Fitting a minibinder to a bacterial phosphoribosylglycinamide formyltransferase

An exposed valine near the end of a helix marks this site on the target, a bacterial phosphoribosylglycinamide formyltransferase. A methionine and a lysine lie about a turn before it, and a loop of glycine and threonines follows the helix. All structures and binding outcomes here are computed by a model, with none measured at the bench.

The target sequence, which may be one domain of the protein: MNTIKAKIKMLAVSRGTTLKNLAIRLSELTEENYSYNSLLGKLNRESLSLKEAQFIAKILDYKLEFIDLQK

The starting minibinder, 90 residues long: MASVEEIKKKAYKLVEDVSKASGIKISKKFYRNLKKVLDQLEKEGSVDLDKFANLAEKLFDIIFKLPKKTERRKKKMVIEVLKNIPERVQ

Folding the sequences together gives this model.
Amino acid sequence: MNTIKAKIKMLAVSRGTTLKNLAIRLSELTEENYSYNSLLGKLNRESLSLKEAQFIAKILDYKLEFIDLQK
Amino acid sequence: MASVEEIKKKAYKLVEDVSKASGIKISKKFYRNLKKVLDQLEKEGSVDLDKFANLAEKLFDIIFKLPKKTERRKKKMVIEVLKNIPERVQ
Repeated sequence: MNTIKAKIKMLAVSRGTTLKNLAIRLSELTEENYSYNSLLGKLNRESLSLKEAQFIAKILDYKLEFIDLQK
Repeated sequence: MASVEEIKKKAYKLVEDVSKASGIKISKKFYRNLKKVLDQLEKEGSVDLDKFANLAEKLFDIIFKLPKKTERRKKKMVIEVLKNIPERVQ
């Protein structure tokens, strides 16, 4: 089971959008070429970088954080 | 908070409305997968997130293809999809 893929797809759906549109927006922000297939491939391989996850969070109006479990 | 029965009713009506507005016939496979998601929600109080997202994305693809003269109807359909997301998923 690939929980990161499922989560990111649901985050996009929760904002009324799709992975295809997300790939377009990601390409604009990073000035790299993302497509639906390349983004889906990264999700399937679990090779999405932390930097890519930060951009995705920004596009979808989410905040990516490390939560200190000792506080 | 809407009951699961109300959510199921609205989900099937939404799919029918999208099909009618677009002229696109919704596949038997789509309906079978929708039933599985709704049955899981009813029995377990949760959904298979990947399967739900796939269904929603297919509906969004159809809704976004509608002519701009139906823009108000497209916005309403998108909102109805979002209402079917269980609150605990948010």

The binder meets the site mainly through helix 3, with helix 4 alongside. Each variant is made from the current lead, the best design so far, and compared with it. Mutations carry forward only when their variant becomes the lead.

What does p.Glu57Asp/p.Leu82Phe do to the starting design? Binder Glu57, on helix 3, rests against target Thr18 and hydrogen-bonds to the backbone of Leu19. Binder Leu82, on helix 4, touches target Val13.

Prediction: The variant ranks worse, and the model cannot place it reliably on the target. Aspartate may be too short to reach the backbone, or phenylalanine may crowd the valine, but the two effects cannot be separated.

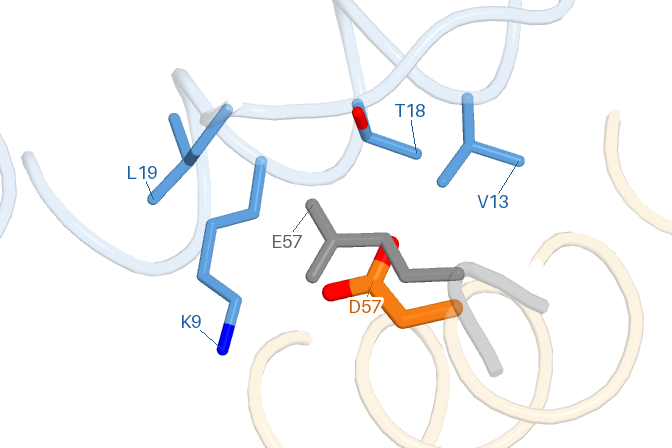
The p.Glu57Asp site, with the old side chain in gray, the new one in orange, and target Lys9, Val13, Thr18 and Leu19 in blue. Dashes in these pictures mark polar contacts in a single prediction; only those that persist from model to model count as bonds in the text.

How does p.Ile85Asn fare? Binder Ile85 sits on helix 4 and has no consistent contact with the target.

Prediction: The ranking is essentially unchanged, and the starting design remains the current lead. Asparagine makes no lasting contact either, which probably explains why the added polarity matters so little.

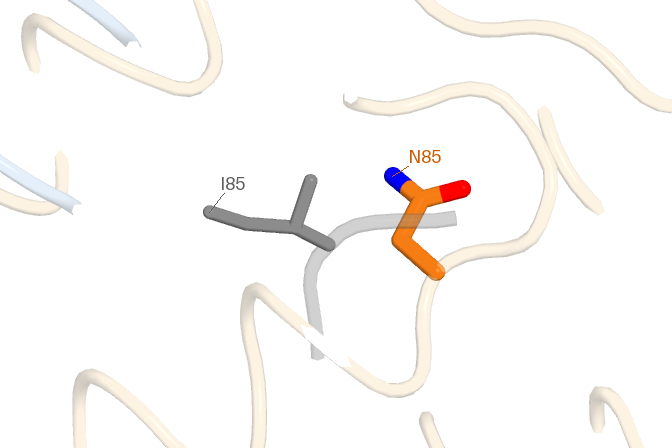
The p.Ile85Asn site, with the old binder laid onto the new pose and no target residue near enough to draw.

What follows from p.Phe60Tyr? The ring of binder Phe60, on helix 3, lies against target Val13, Gly16 and Thr18.

Prediction: This mutation is predicted to strengthen binding, and the variant becomes the current lead. Tyr60 keeps the ring's contacts, adds target Thr17 and hydrogen-bonds to the backbone of Val13. Elsewhere, binder Lys75 reaches target Gly16, while binder Phe52 leaves target Met10. Carbonyls at the end of a helix often lack partners, so the new hydroxyl plausibly satisfies one.

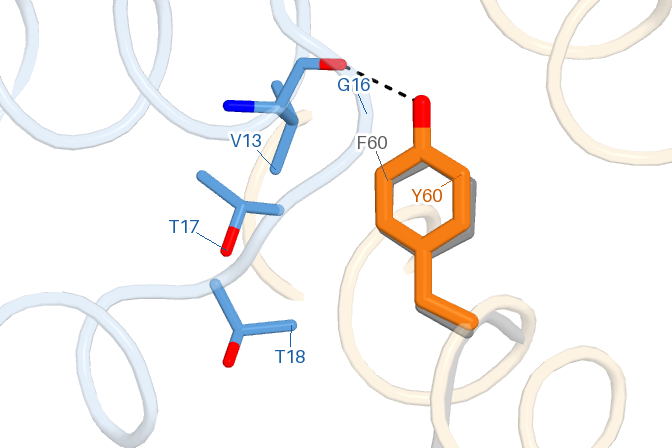
A close view of p.Phe60Tyr with target Val13, Gly16, Thr17 and Thr18.

What is the effect of p.Ala53Leu? Binder Ala53, on helix 3, sits against target Lys9 and Met10.

Prediction: By the model, the variant is far less likely to bind, and no dependable bound arrangement emerges. The helices probably approach so closely here that a methyl group fits where leucine cannot.

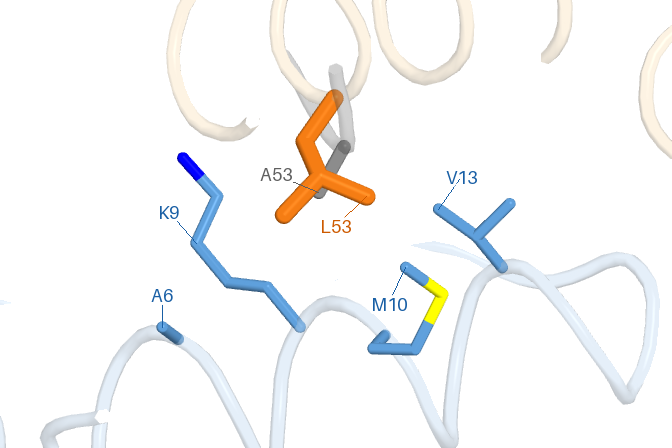
The p.Ala53Leu site beside target Ala6, Lys9, Met10 and Val13.

How does p.Leu49Tyr/p.Asp50Tyr compare with the current lead? On helix 3, binder Leu49 touches target Met10, and binder Asp50 forms a salt bridge with target Lys9.

Prediction: It underperforms in silico. Tyr49 still touches Met10, while Tyr50 lies along target Lys5, Ala6 and Lys9 and hydrogen-bonds to Lys5. Binder Glu57 gains a salt bridge to Lys9 and contact with target Val13. These added contacts do not explain the decline, although neighboring bulky rings may be awkward to accommodate.

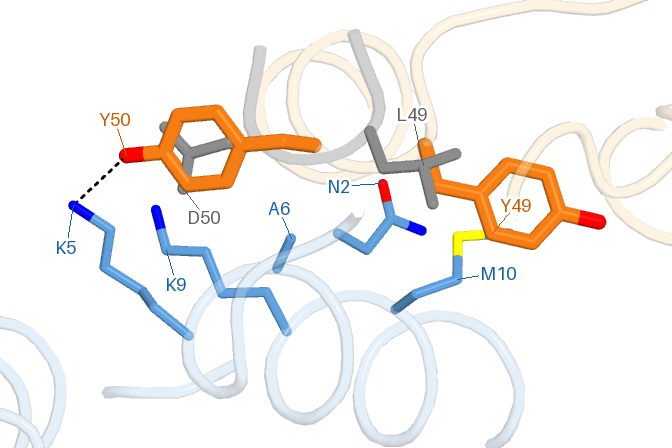
The pair p.Leu49Tyr/p.Asp50Tyr with target Asn2, Lys5, Ala6, Lys9 and Met10.

What happens with p.Ile79Tyr/p.Glu87Asp? Both positions are on binder helix 4, where Ile79 touches target Gly16 and Glu87 forms a salt bridge with target Lys7.

Prediction: The pair is computed to be unfavorable. Tyr79 meets target Ser14 in place of Gly16, and the shorter Asp87 has no regular partner on the target. Either the altered fit by the loop or the lost charge pair could be responsible.

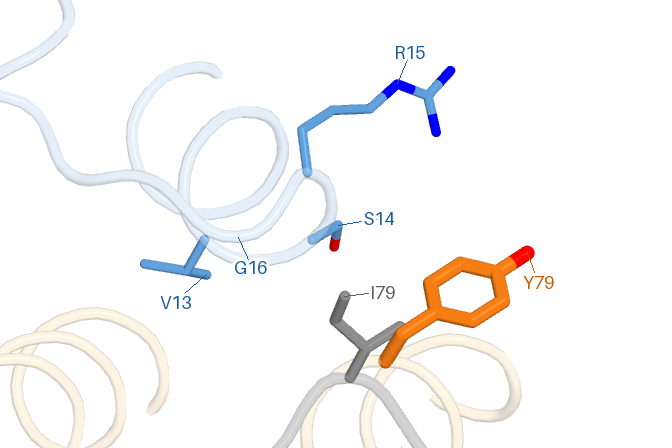
The p.Ile79Tyr site with target Val13, Ser14, Arg15 and Gly16.

Where does p.Ala56Tyr rank? Binder Ala56, on helix 3, is in contact with target Val13.

Prediction: It ranks far worse than the current lead, and its position on the target becomes uncertain. The valine likely needs the space left by a small binder residue, which a tyrosine ring would fill.

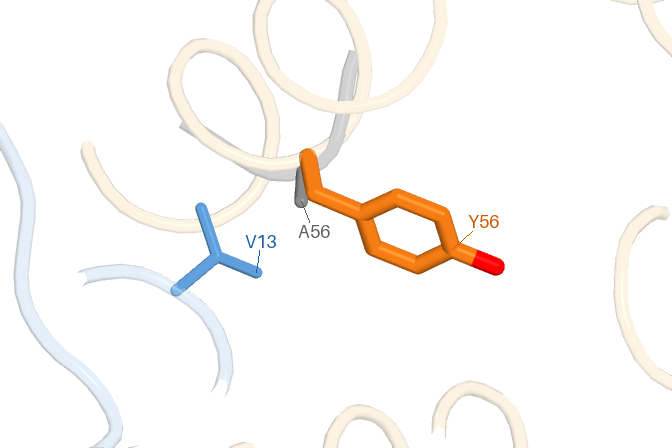
A close view of p.Ala56Tyr and target Val13.

What comes of p.Asp50Leu/p.Tyr60Leu? Binder Asp50 pairs with the charge of target Lys9. Binder Tyr60 covers target Val13, Gly16, Thr17 and Thr18 and hydrogen-bonds to the Val13 backbone.

Prediction: Together the mutations are predicted to weaken binding. Leu50 settles against target Lys5 and Ala6, binder Leu49 reaches Ala6, and binder Glu57 takes over the salt bridge to Lys9. Leu60 touches the same residues as tyrosine but cannot make its hydrogen bond, a plausible cost that this pair does not isolate.

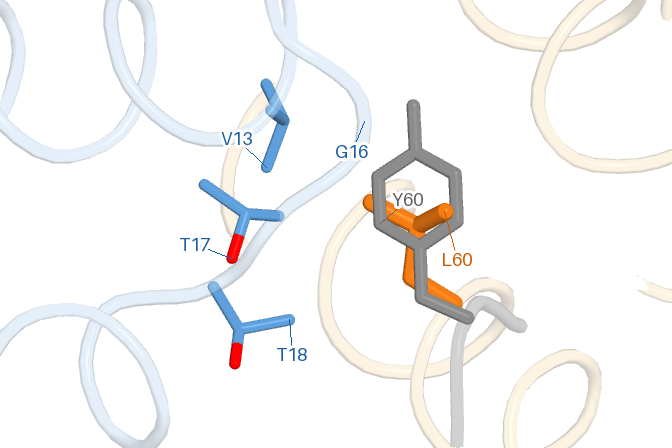
The p.Tyr60Leu site among target Val13, Gly16, Thr17 and Thr18.

How does the model treat p.Tyr60Gln/p.Lys75Leu? Binder Tyr60 spans target Val13 and the adjoining loop, and binder Lys75, on helix 4, touches target Gly16 in that loop.

Prediction: The variant underperforms badly in silico, with no trustworthy placement on the target. Glutamine can donate a hydrogen bond but lacks a broad, rigid ring. That may matter, as may changing a second loop contact at the same time.

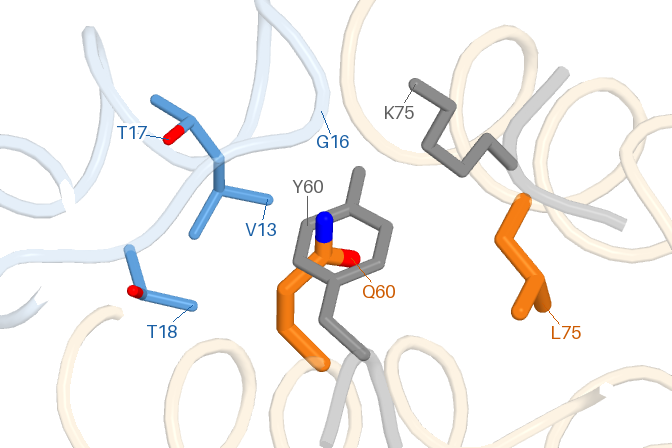
The pair p.Tyr60Gln/p.Lys75Leu with target Val13, Gly16, Thr17 and Thr18.

What does p.Asn54Ile change? Binder Asn54, on helix 3, hydrogen-bonds to target Lys9.

Prediction: The mutation is computed to be strongly unfavorable. Ile54 only grazes Lys9. Binder Asp50 gains a salt bridge to target Lys5 and binder Ile79 reaches target Ser14, but these do not compensate. Lys9 appears to need a polar partner here, which a hydrocarbon side chain cannot supply.

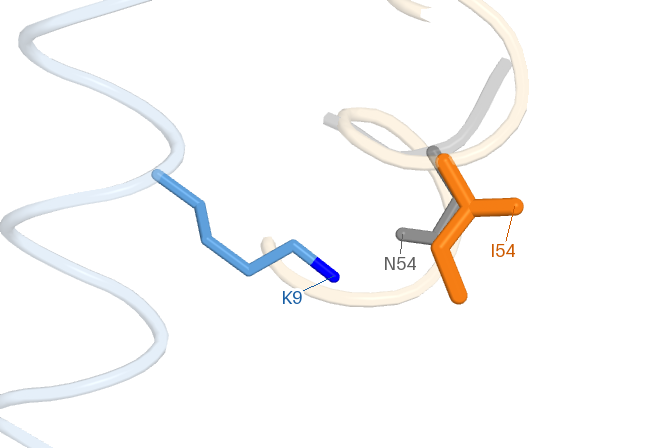
A close view of p.Asn54Ile and target Lys9.

How does p.Asp50Leu/p.Pro86Met fare? Binder Asp50 has its salt bridge to target Lys9, while binder Pro86, on helix 4, makes no sustained target contact.

Prediction: The variant is more likely to bind, by the model, and both mutations enter the current lead. Leu50 rests on target Lys5 and Ala6, and Met86 reaches target Met10. Binder Phe52 regains Met10, and binder Glu57 forms a salt bridge with Lys9. The likely benefit is more nonpolar cover for the target helix while the lysine keeps an acidic partner, though neither mutation can be credited alone.

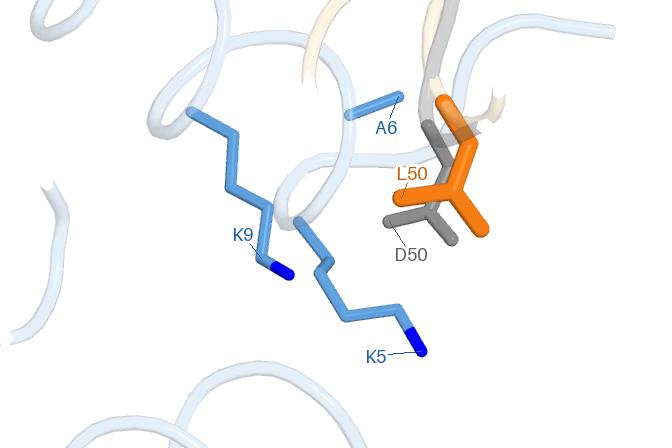
The p.Asp50Leu site with target Lys5, Ala6 and Lys9.

What is the result of p.Leu50Tyr/p.Ile79Thr? Binder Leu50 touches target Lys5 and Ala6, and binder Ile79 lies against target Gly16.

Prediction: This pair ranks far worse. Tyr50 keeps the leucine's contacts and adds target Lys9, but Thr79 only brushes target Val13, Ser14 and Gly16. The smaller threonine may leave a gap by the loop, and the ring at position 50 may carry a cost of its own.

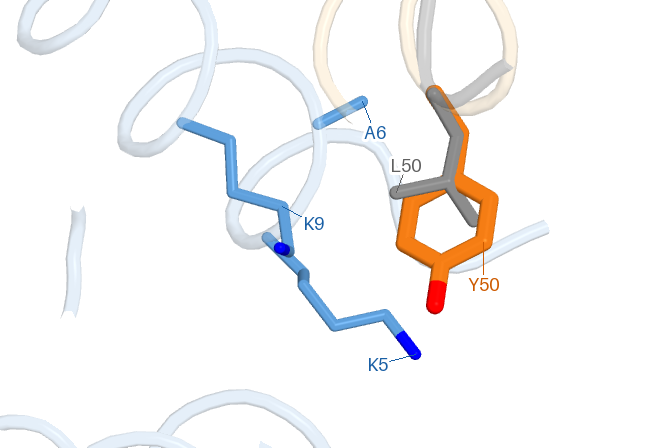
The p.Leu50Tyr site with target Lys5, Ala6 and Lys9.

What about p.Ile79Leu/p.Leu82Glu? On binder helix 4, Ile79 meets target Gly16 and Leu82 meets target Val13.

Prediction: The variant is computed to be roughly neutral, so the current lead stays. Leu79 touches target Ser14 as well as Gly16, and Glu82 still leans on Val13. Leucine presumably preserves the nonpolar bulk of isoleucine, while glutamate's methylene groups may cover the valine with the charge pointing away.

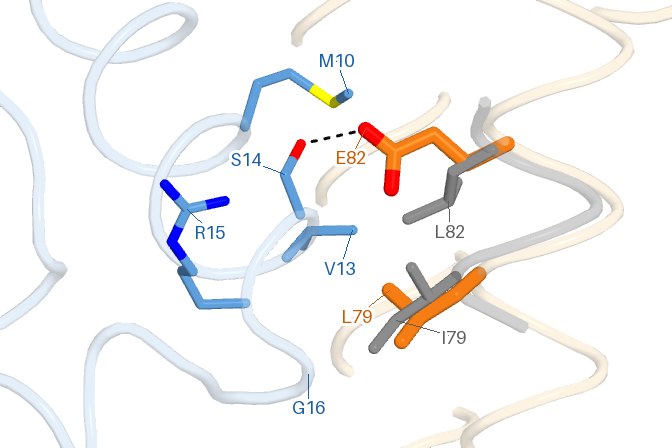
The pair p.Ile79Leu/p.Leu82Glu with target Met10, Val13, Ser14, Arg15 and Gly16.

Where does p.Tyr60Phe/p.Leu82Tyr stand? Both binder residues touch target Val13, and Tyr60 also hydrogen-bonds to its backbone and covers the loop.

Prediction: The combination is predicted to weaken binding greatly. Phe60 retains the packing without the hydrogen bond, and Tyr82 spreads across target Met10, Val13 and Ser14. A cost from the missing hydroxyl would agree with the earlier single mutation at position 60, and a ring at position 82 may add crowding.

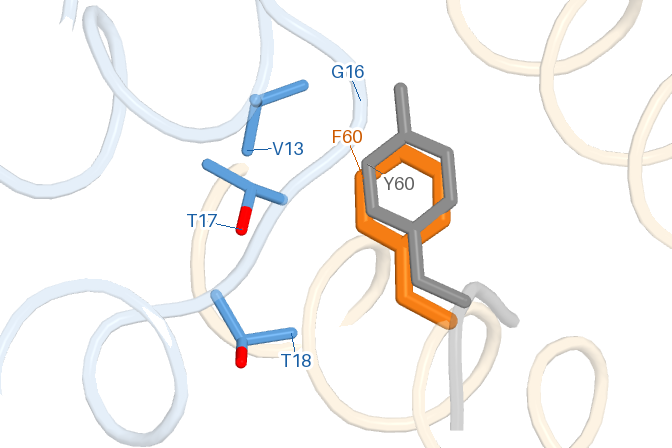
A close view of p.Tyr60Phe with target Val13, Gly16, Thr17 and Thr18.

What does p.Glu57Ile do? Binder Glu57 now lies against target Lys9 and Thr18, forming a salt bridge with the lysine and a hydrogen bond with the backbone of target Leu19.

Prediction: By the model, binding becomes far less likely, and the complex has no well-defined arrangement. Isoleucine can make neither polar interaction, which suggests that the carboxylate helps fix the binder's position.

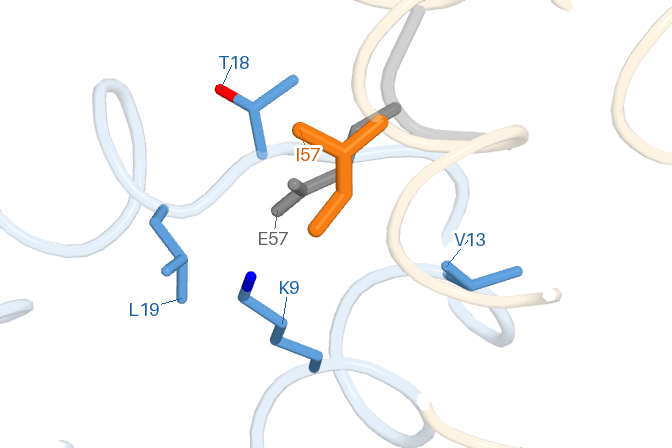
The p.Glu57Ile site with target Lys9, Val13, Thr18 and Leu19.

How does p.Asn33Ser/p.Tyr60Leu compare? Binder Asn33, on helix 2, has no persistent target contact, whereas binder Tyr60 engages target Val13, its backbone and the loop.

Prediction: The variant underperforms the current lead in silico. Ser33 also stays out of the interface, and Leu60 keeps the packing partners but loses the hydrogen bond. Position 60 is therefore the likelier cause, although an indirect effect from helix 2 remains possible.

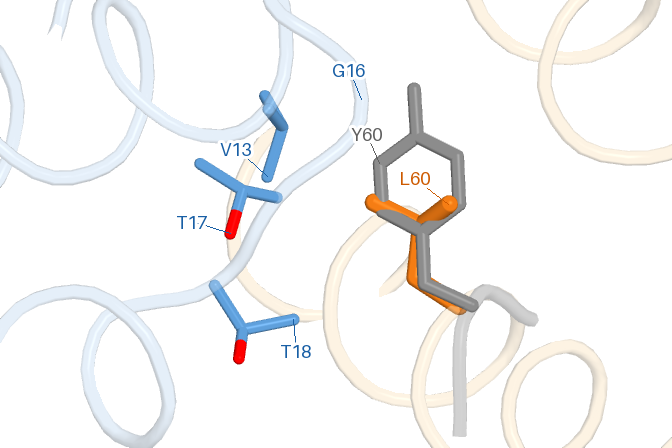
The p.Tyr60Leu mutation beside target Val13, Gly16, Thr17 and Thr18.

What follows from p.Leu49Ser/p.Ile79Asn? Binder Leu49, on helix 3, rests on target Met10, and binder Ile79, on helix 4, lies against target Gly16.

Prediction: These mutations together are computed to be strongly unfavorable. Ser49 leaves Met10 and hydrogen-bonds to target Asn2, while Asn79 only skims target Val13, Ser14 and Gly16. Binder Tyr60 also loses target Thr17, and binder Met86 loses Met10. Replacing both nonpolar side chains with polar ones probably loosens the packing more than the new hydrogen bond can offset.

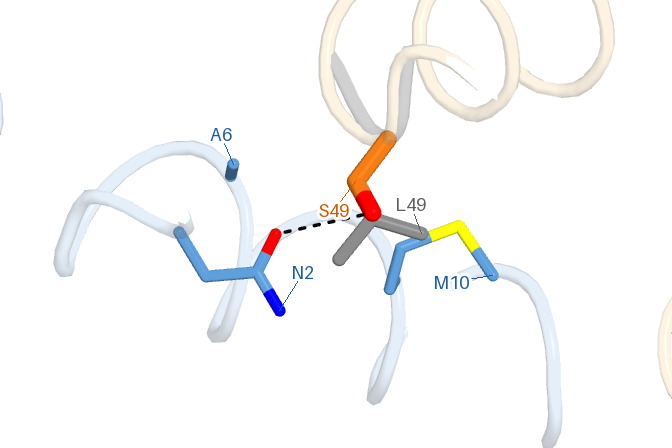
The p.Leu49Ser site with target Asn2, Ala6 and Met10.

What happens with p.Phe52Leu/p.Ala56Ser? On binder helix 3, Phe52 touches target Met10 and Ala56 touches target Val13.

Prediction: The variant outperforms the current lead in silico and replaces it. Leu52 still meets Met10 and Ser56 still meets Val13, so the contacts offer no clear explanation. Leucine may fit more easily beside the methionine, and serine is probably small enough to leave room for the valine, but their separate contributions are unknown.

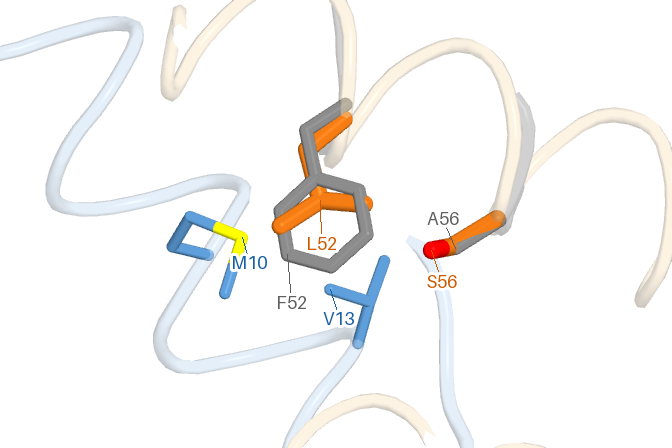
The pair p.Phe52Leu/p.Ala56Ser with target Met10 and Val13.

This last variant is the best overall and differs from the starting design by p.Asp50Leu/p.Phe52Leu/p.Ala56Ser/p.Phe60Tyr/p.Pro86Met. It ranks far better than the start, and the model is confident of its interface.

The final sequence: MASVEEIKKKAYKLVEDVSKASGIKISKKFYRNLKKVLDQLEKEGSVDLLKLANLSEKLYDIIFKLPKKTERRKKKMVIEVLKNIMERVQ

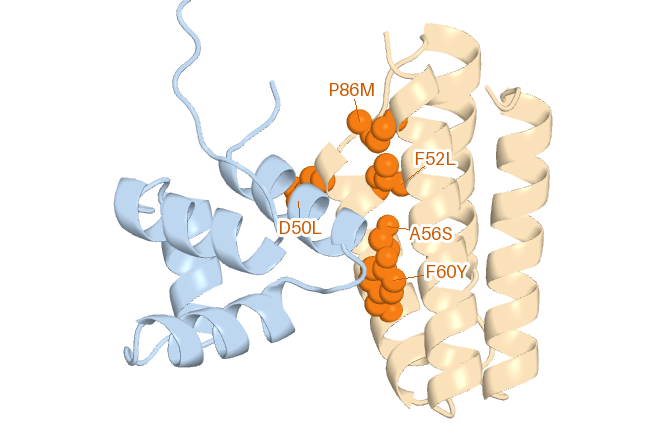
The whole final complex, with the target in pale blue, the binder in pale orange and the side chains that differ from the start as orange spheres.

The predictions favor a binder whose helix 3 lies close against the target helix, with small side chains at the center: alanine at position 53, facing target Lys9 and Met10, and serine or alanine at 56, facing target Val13. Around these they favor nonpolar side chains of moderate size. Binder Leu49, Leu52 and Met86 gather on target Met10, binder Leu50 covers target Lys5 and Ala6, and isoleucine or leucine at 79 meets target Gly16, as does binder Lys75. Leucine or glutamate appears acceptable at 82. These surrounding preferences come from paired mutations and are less certain.

The model also favors well-placed polar groups. Binder Tyr60 lays a ring across the loop and offers a hydroxyl to the backbone of target Val13, binder Asn54 hydrogen-bonds to target Lys9, and binder Glu57 reaches both that lysine and the backbone of target Leu19. The predictions argue against bulk at binder positions 53 and 56, hydrocarbon side chains at 54 and 57, and replacing Tyr60. More tentatively, they disfavor aromatic rings at 49, 50, 79 and 82, and small polar residues at 49 and 79.